Substitutions in a minibinder against a CopG family ribbon-helix-helix protein

The starting design was a 75-residue minibinder that sat with its first two helices against a CopG family ribbon-helix-helix protein from Gammaproteobacteria. All structures and binding effects here were inferred by computation, and none was measured.

Target sequence: MVKKMMLSTKQKQIFTIAILLSSGKQVSATVILNEVGCSIASLSRYLRDLRETYNVTIKYSKSNHSYQLTDFGRLTPFEINQMKQSISKAKELTSYKIISLTKTSKVSISISLSKLALLKLESTAKEMKVSRSHLIETLINSM

Starting binder: SFDEFERLFEEFMAQAALLGPNAREAGSAGLRAALDFVAATKEDDDETFQKKLKKLRKKFEKIIKKARKKYEALN

The predicted pose of the binder on its target:
């Protein structure tokens, strides 16, 4: 159940591309690559996935080195809004990770946790009605 | 197939980065060629893809040679 609310990296990247192209205007390939954080080869594969999934037409402009969504197929405004909401939820989860790990009156640190570990941390902290930072410090101090 | 392209492009970018003041121009030229290649080959069979990949390699080599000549002329 919890995993259905989380986006894979691939899903986030594909949704970001769809959102960037959703205006129907030309979008520079460089802008797409930078916003998505993917390789050129990955972009090509993601565009193929979008074409196959939503039956969209995405044109490449050699003169501008840009992509343009010229036929939205099944990529409706509703689908775009769902993608935006999914990314907003993922950003909130990432923000909780960053805020929790860097919030300290003592020393700030940054660490990476698996998505499953973070969800267990969050659910445990909520059940005990304490912050994630407090839970972590309590566990460390009990060693 | 795209694995070979990725290795070729990474090799090119590494060489371009060593060109001092010409690195940005060479990198941009190569990036544009790589984007055009990927767009042109999206529906190609393996044989046509490999032919175009060889042409891309030659184009990268020309970009690097041209940029090196400019760099050496400054020294």
């Amino acid at each position: 159940m919890v995993k259905k609310m989380m986006l894979s990296t691939k899903q986030k990247q594909i949704f970001t591309i769809a959102i960037l192209l959703s205006s129907g205007k030309q979008v520079s390939a460089t802008v797409i690559l930078n916003e998505v954080g993917c390789s050129i080869a990955s972009l090509s594969r993601y565009l193929r996935d979008l074409r196959e999934t939503y039956n969209v037409t995405i044109k490449y402009s050699k003169s501008n080195h840009s992509y343009q969504l010229t036929d939205f197929g099944r990529l409706t405004p509703f689908e775009i809004n769902q993608m935006k909401q999914s990314i907003s939820k993922a950003k909130e989860l990432t923000s909780y990770k960053i805020i929790s790990l860097t919030k300290t009156s003592k020393v700030s640190i940054s660490i990476s946790l698996s998505k499953l570990a973070l969800l267990k941390l969050e659910s445990t902290a909520k059940e005990m009605k304490v912050s994630r930072s407090h839970l972590i410090e309590t566990l460390i101090n009990s060693m | 197939s795209f694995d070979e392209f990725e290795r070729l492009f990474e090799e090119f970018m590494a060489q371009a980065a060593l060109l001092g003041p010409n690195a940005r121009e060479a990198g941009s030229a190569g990036l544009r060629a790589a984007l055009d290649f990927v767009a042109a080959t999206k529906e190609d069979d393996d044989e046509t893809f490999q032919k175009k990949l060889k042409k891309l390699r030659k184009k990268f080599e020309k970009i690097i040679k041209k940029a090196r000549k400019k760099y050496e002329a400054l020294n």

Binder residues F5 and F9 in helix 1, with L31, L35 and V38 in helix 2, gathered around I40 on a target helix. Binder F2 and E6 lay against neighboring target A41, while R32, D36 and A39 of helix 2 met a patch made of target Y60, K62 and H65. Each mutant was compared with the parent, meaning the best design up to that point.

All told, the D36M mutant was predicted to bind far more weakly than the starting design. The aspartate had hydrogen bonded to target Y60 and H65, both on strands, and rested against Y60 and K62. With methionine, the binder could not be placed reliably, probably because the carboxylate that accepted those bonds was gone.

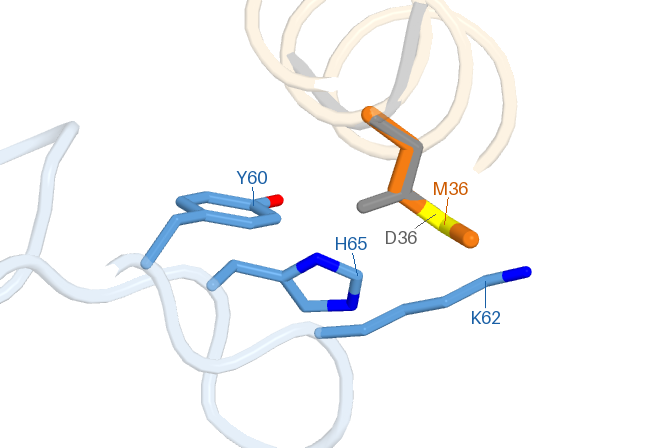
D36M laid onto the parent's pose, with the old side chain gray, the new one orange and target Y60, K62 and H65 blue. Only one of the repeated predictions is pictured each time, with dashes for its possible hydrogen bonds; the text follows the consensus of the predictions, so the two can differ.

After L35Q, predicted affinity stood far below that of the parent. The leucine had reached from helix 2 to target A29, I40 and Y60, and the mutant gave no dependable complex. Burying a polar amide among these largely nonpolar groups was likely too costly.

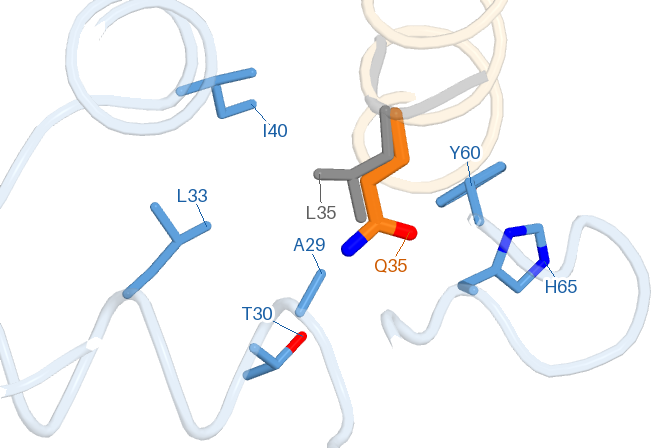
L35Q on the parent's pose, with target A29, I40 and Y60.

When D36Q was introduced, modelled binding was greatly weakened, and no trustworthy arrangement emerged. Glutamine can form hydrogen bonds, but it is neutral and longer than aspartate. Polarity alone apparently did not satisfy target Y60 and H65.

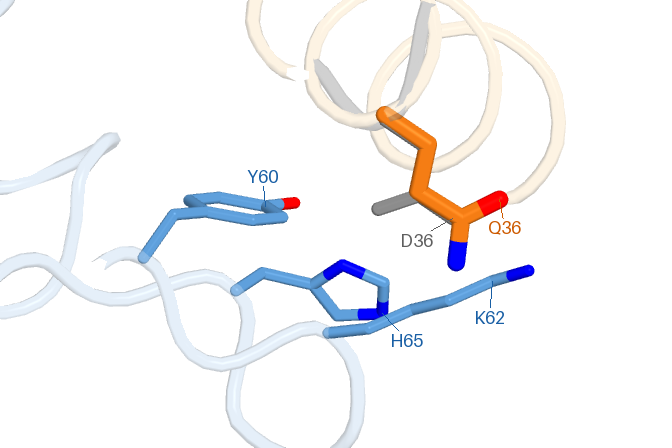
D36Q on the parent's pose, beside target Y60, K62 and H65.

For the F9I mutant, expected affinity fell sharply. The helix 1 phenylalanine had leaned on target I40, and without it the binder's placement became uncertain. Isoleucine is also hydrophobic, so the ring's size or shape seems to have mattered.

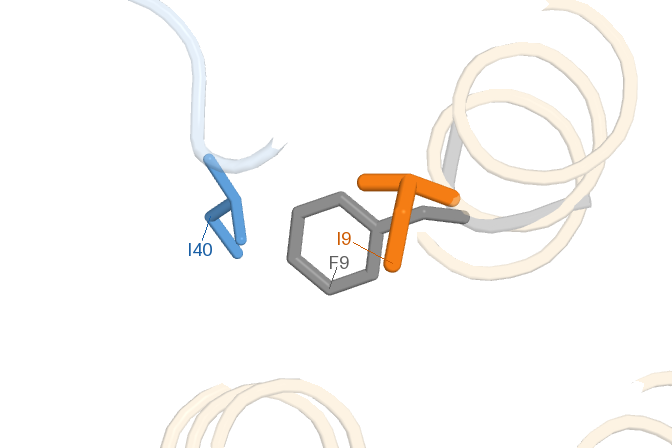
F9I on the parent's pose, next to target I40.

The K42E mutant was predicted to bind the target far more strongly. In the loop after helix 2, the lysine had held a positive charge close to target R51, whereas glutamate formed a salt bridge with it. Relief of that repulsion plausibly outweighed the loss of binder L35's contact with target Y60. This mutant became the parent.

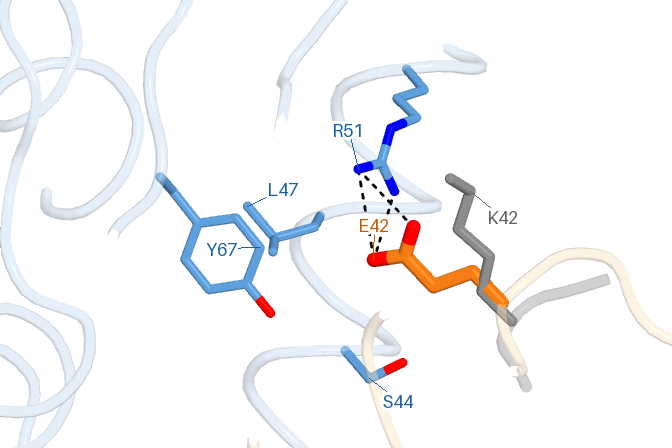
K42E with target S44, L47, R51 and Y67.

With L35R, computed affinity dropped far below that of the new parent. Leucine's packing against target A29 and I40 gave way to a complex too uncertain to interpret. A long, charged side chain presumably could not be accommodated on this greasy surface.

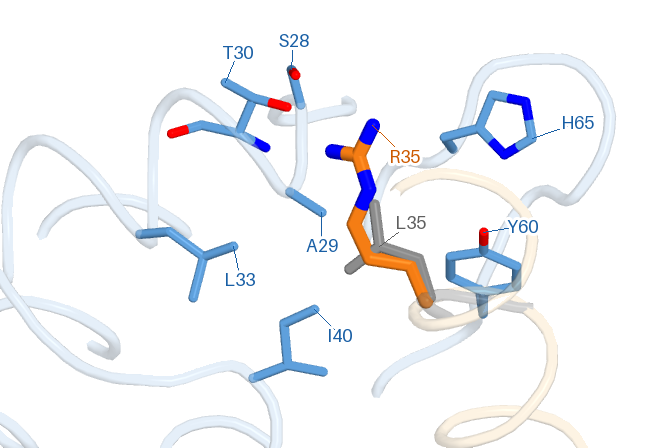
L35R on the parent's pose, among target A29, L33, I40 and Y60.

Putting L31N into the parent weakened predicted binding. Asparagine still touched target I40 from helix 2, as leucine had, but binder F5 and V38 both lost contact with it. The hydrophobic cluster appeared to loosen, and new contacts from binder E6 to target R45 and binder L35 to target Y60 did not compensate.

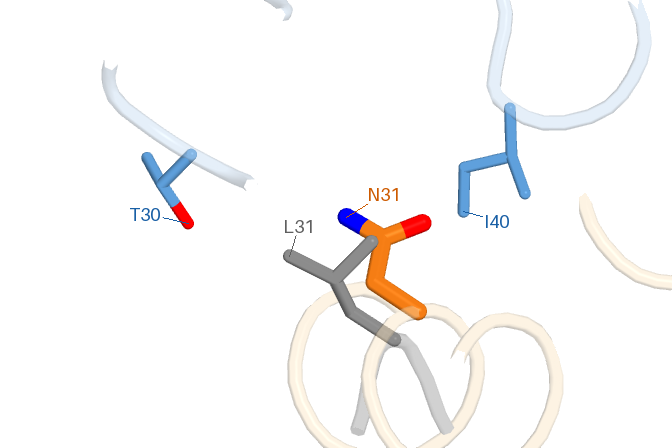
L31N beside target T30 and I40.

For L35V, modelled affinity fell relative to the parent. Valine kept the contacts with target A29 and I40 and added Y60, while binder F2 came away from target S44. The local contacts did not explain the decline, though valine's shorter, beta-branched side chain may have suited the space and the helix less well.

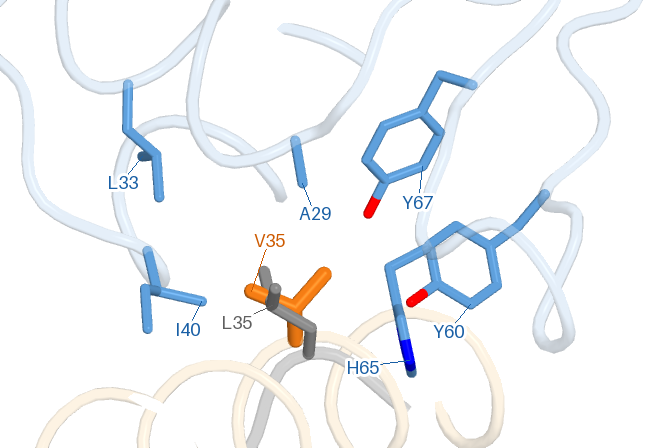
L35V with target A29, I40 and Y60.

Overall, the E6N mutant was expected to bind more weakly. Glutamate in helix 1 had lain against target A41, which asparagine only grazed. Shorter reach was a likely cause, perhaps along with the loss of negative charge near target R45.

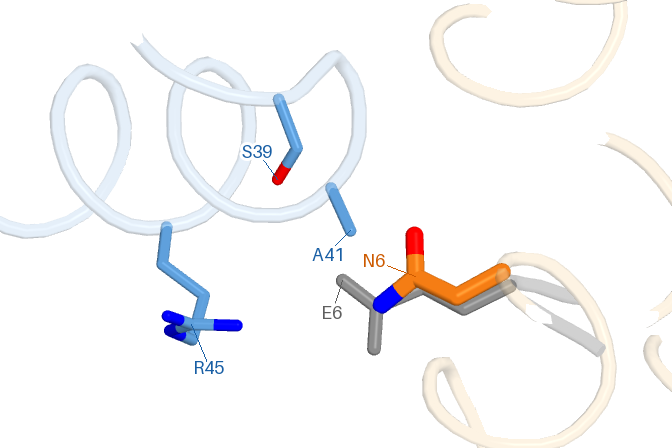
E6N near target S39, A41 and R45.

After L31G, predicted affinity stood below the parent's. Glycine hardly reached target I40, and binder F5 and V38 again let go of it, while binder E6 gained a salt bridge to target R45 and binder L35 met target Y60. The resemblance to L31N suggested that leucine here supported the neighboring side chains as well as making its own contact.

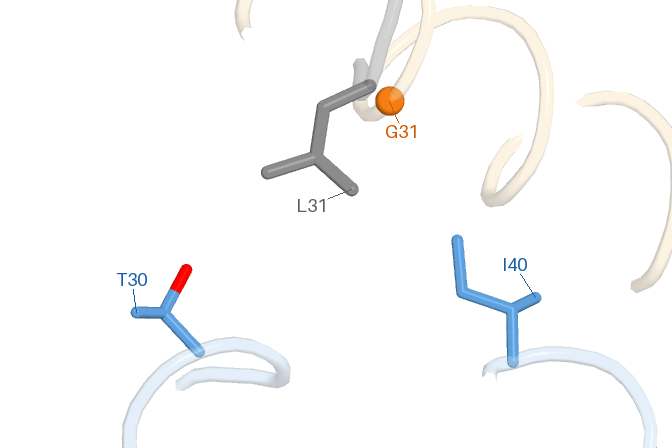
L31G beside target T30 and I40.

When E42W was introduced, computed binding was essentially unchanged, and the parent kept its glutamate. Tryptophan traded the salt bridge for packing against target R51 and a backbone hydrogen bond to target R48. Either these contacts made up the difference, or much of the earlier gain had come simply from removing lysine.

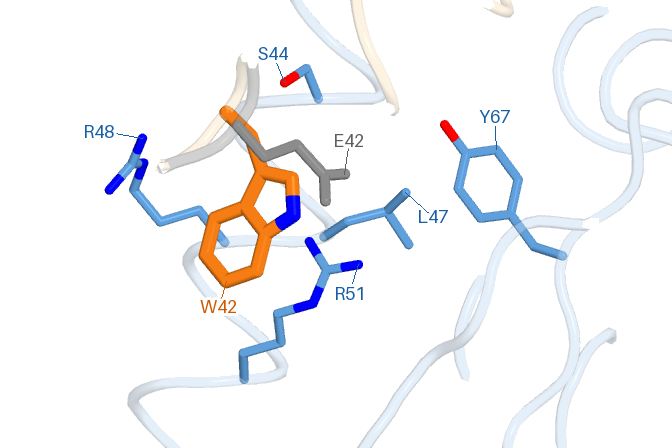
E42W with target R48 and R51.

For the V38W mutant, predicted affinity declined. Valine in helix 2 had touched target I40, and tryptophan extended to A41 and S44 as well. However, binder F2, F5 and E6 lost their respective contacts with target S44, I40 and A41, so the large ring seems to have crowded out helix 1.

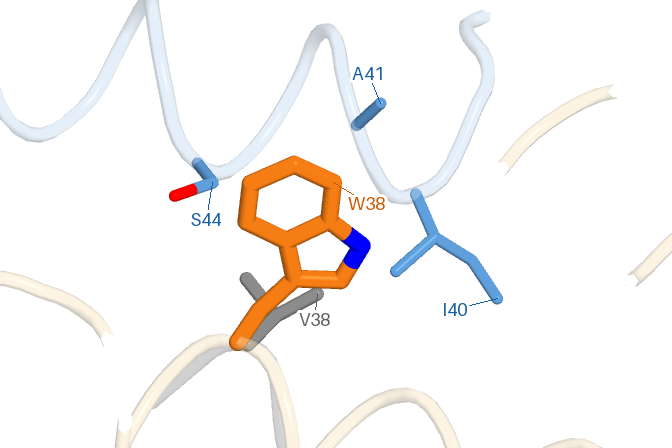
V38W against target I40, A41 and S44.

On balance, the binder's A29E mutant was predicted to bind about as well as the parent and was not carried forward. Neither residue at this helix 2 position made a lasting contact with the target, which probably explained the tolerance. A hydrogen bond appeared between binder E6 and target S39 without evident benefit.

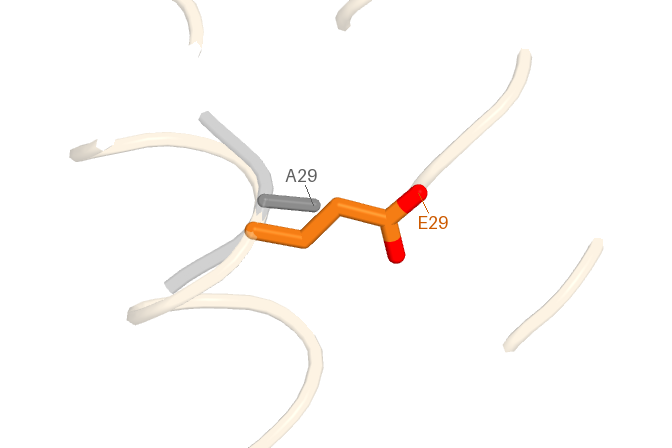
Binder substitution A29E, with no target residue near enough to draw.

After F5L, expected affinity was lower than the parent's. Leucine only brushed target I40, where the ring had packed, and binder L35 and V38 lost that contact too. Binder D3 gained a salt bridge to target R45 and binder L35 reached target Y60, but these apparently could not offset the thinner packing around I40.

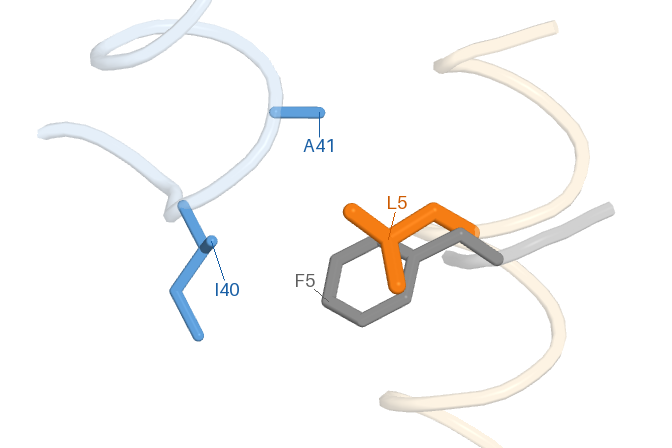
F5L beside target I40 and A41.

When F2L was introduced into the parent, predicted binding improved. At the start of helix 1, phenylalanine had rested on target S44. Leucine lay against target R45 instead, and binder D3 formed a salt bridge with the same arginine. The smaller side chain may have let both settle there while leaving the central cluster intact. This mutant, which also carried K42E, became the parent.

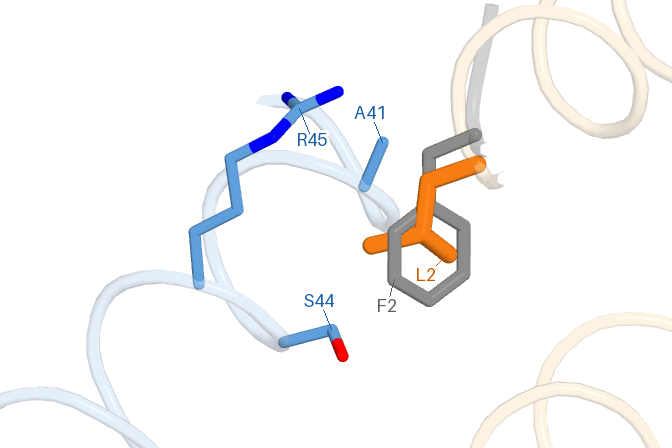
F2L with target A41, S44 and R45.

For A34W, modelled affinity fell steeply from that of the updated parent. The helix 2 alanine had made only glancing contact with target I40, yet tryptophan left no credible bound arrangement. There was probably too little room for a bulky ring.

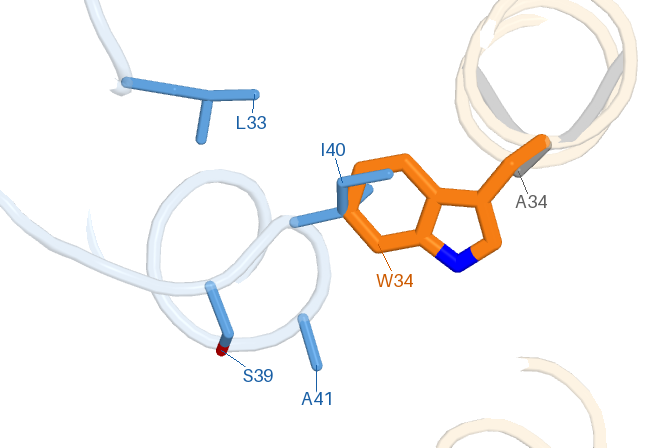
A34W on the parent's pose, near target L33, S39, I40 and A41.

The D36L mutant was computed to bind far more weakly, with no reliable placement on the target. Leucine roughly resembles aspartate in shape, but its side chain cannot hydrogen bond to target Y60 or H65. Together with methionine and glutamine, it pointed to a need for a short carboxylate, possibly helped by the positive charge of target K62.

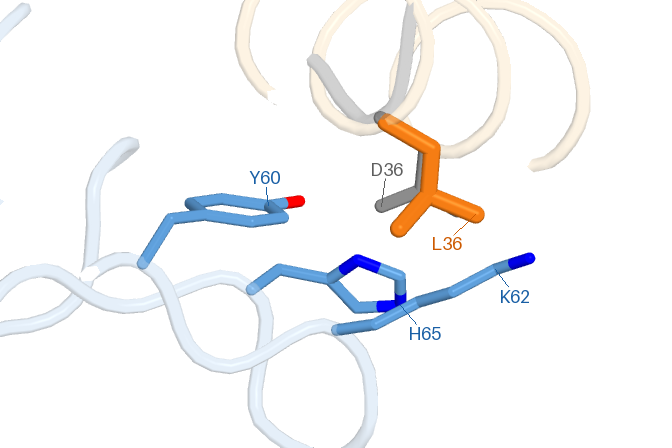
D36L on the parent's pose, facing target Y60, K62 and H65.

After L35T, predicted affinity stood far below the parent's. Threonine retained the contacts with target A29 and I40 and even added a hydrogen bond to Y60, so the contacts alone did not account for the result. It resembles valine in shape but is more polar, and all the substitutions here were consistent with a preference for leucine's nonpolar bulk.

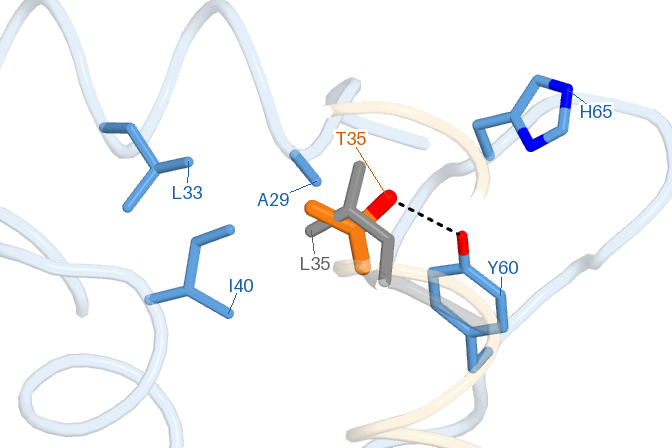
L35T with target A29, I40 and Y60.

Introducing F5K greatly weakened modelled binding. Phenylalanine had packed against target I40, whereas lysine found no stable partner on the target. The binder shifted, with its L2 leaving target R45 and its L35 meeting target Y60. A charge at this position probably disturbed the hydrophobic cluster more than the smaller leucine had.

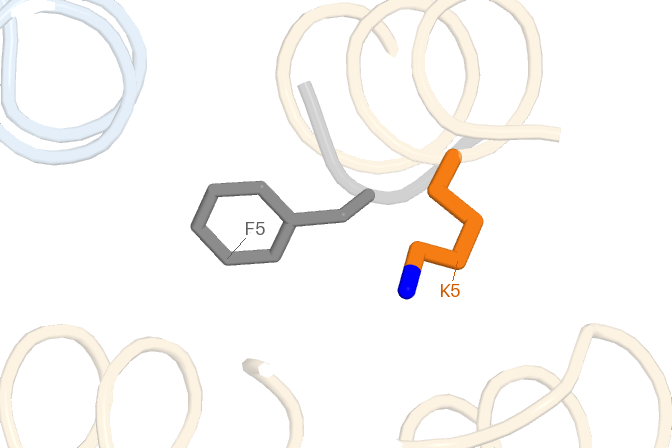
F5K with the parent laid onto the mutant's pose and no target residue near enough to draw.

The best design overall was the start plus F2L and K42E. It was predicted to bind far more strongly than the starting design, and its interface was modelled with confidence.

Final binder: SLDEFERLFEEFMAQAALLGPNAREAGSAGLRAALDFVAATEEDDDETFQKKLKKLRKKFEKIIKKARKKYEALN

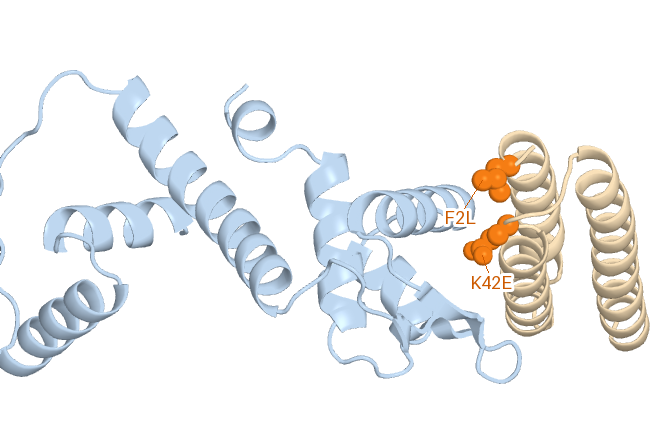
The whole final complex, with the target pale blue, the binder pale orange and the F2L and K42E side chains as orange spheres.

For this target, the predictions favored a fitted hydrophobic cluster around target I40, built from phenylalanines at binder positions 5 and 9, leucines at 31 and 35, and small side chains at 34 and 38. Beside it, they favored aspartate at binder position 36 to hydrogen bond with target Y60 and H65. Facing the target's arginines, they preferred binder L2 with D3 at R45, and glutamate or tryptophan over lysine at binder position 42 near R51. They argued against replacing binder D36, shortening binder E6 to asparagine, making the cluster's large residues smaller or polar, forcing tryptophan into position 34 or 38, and placing a positive charge beside target R51.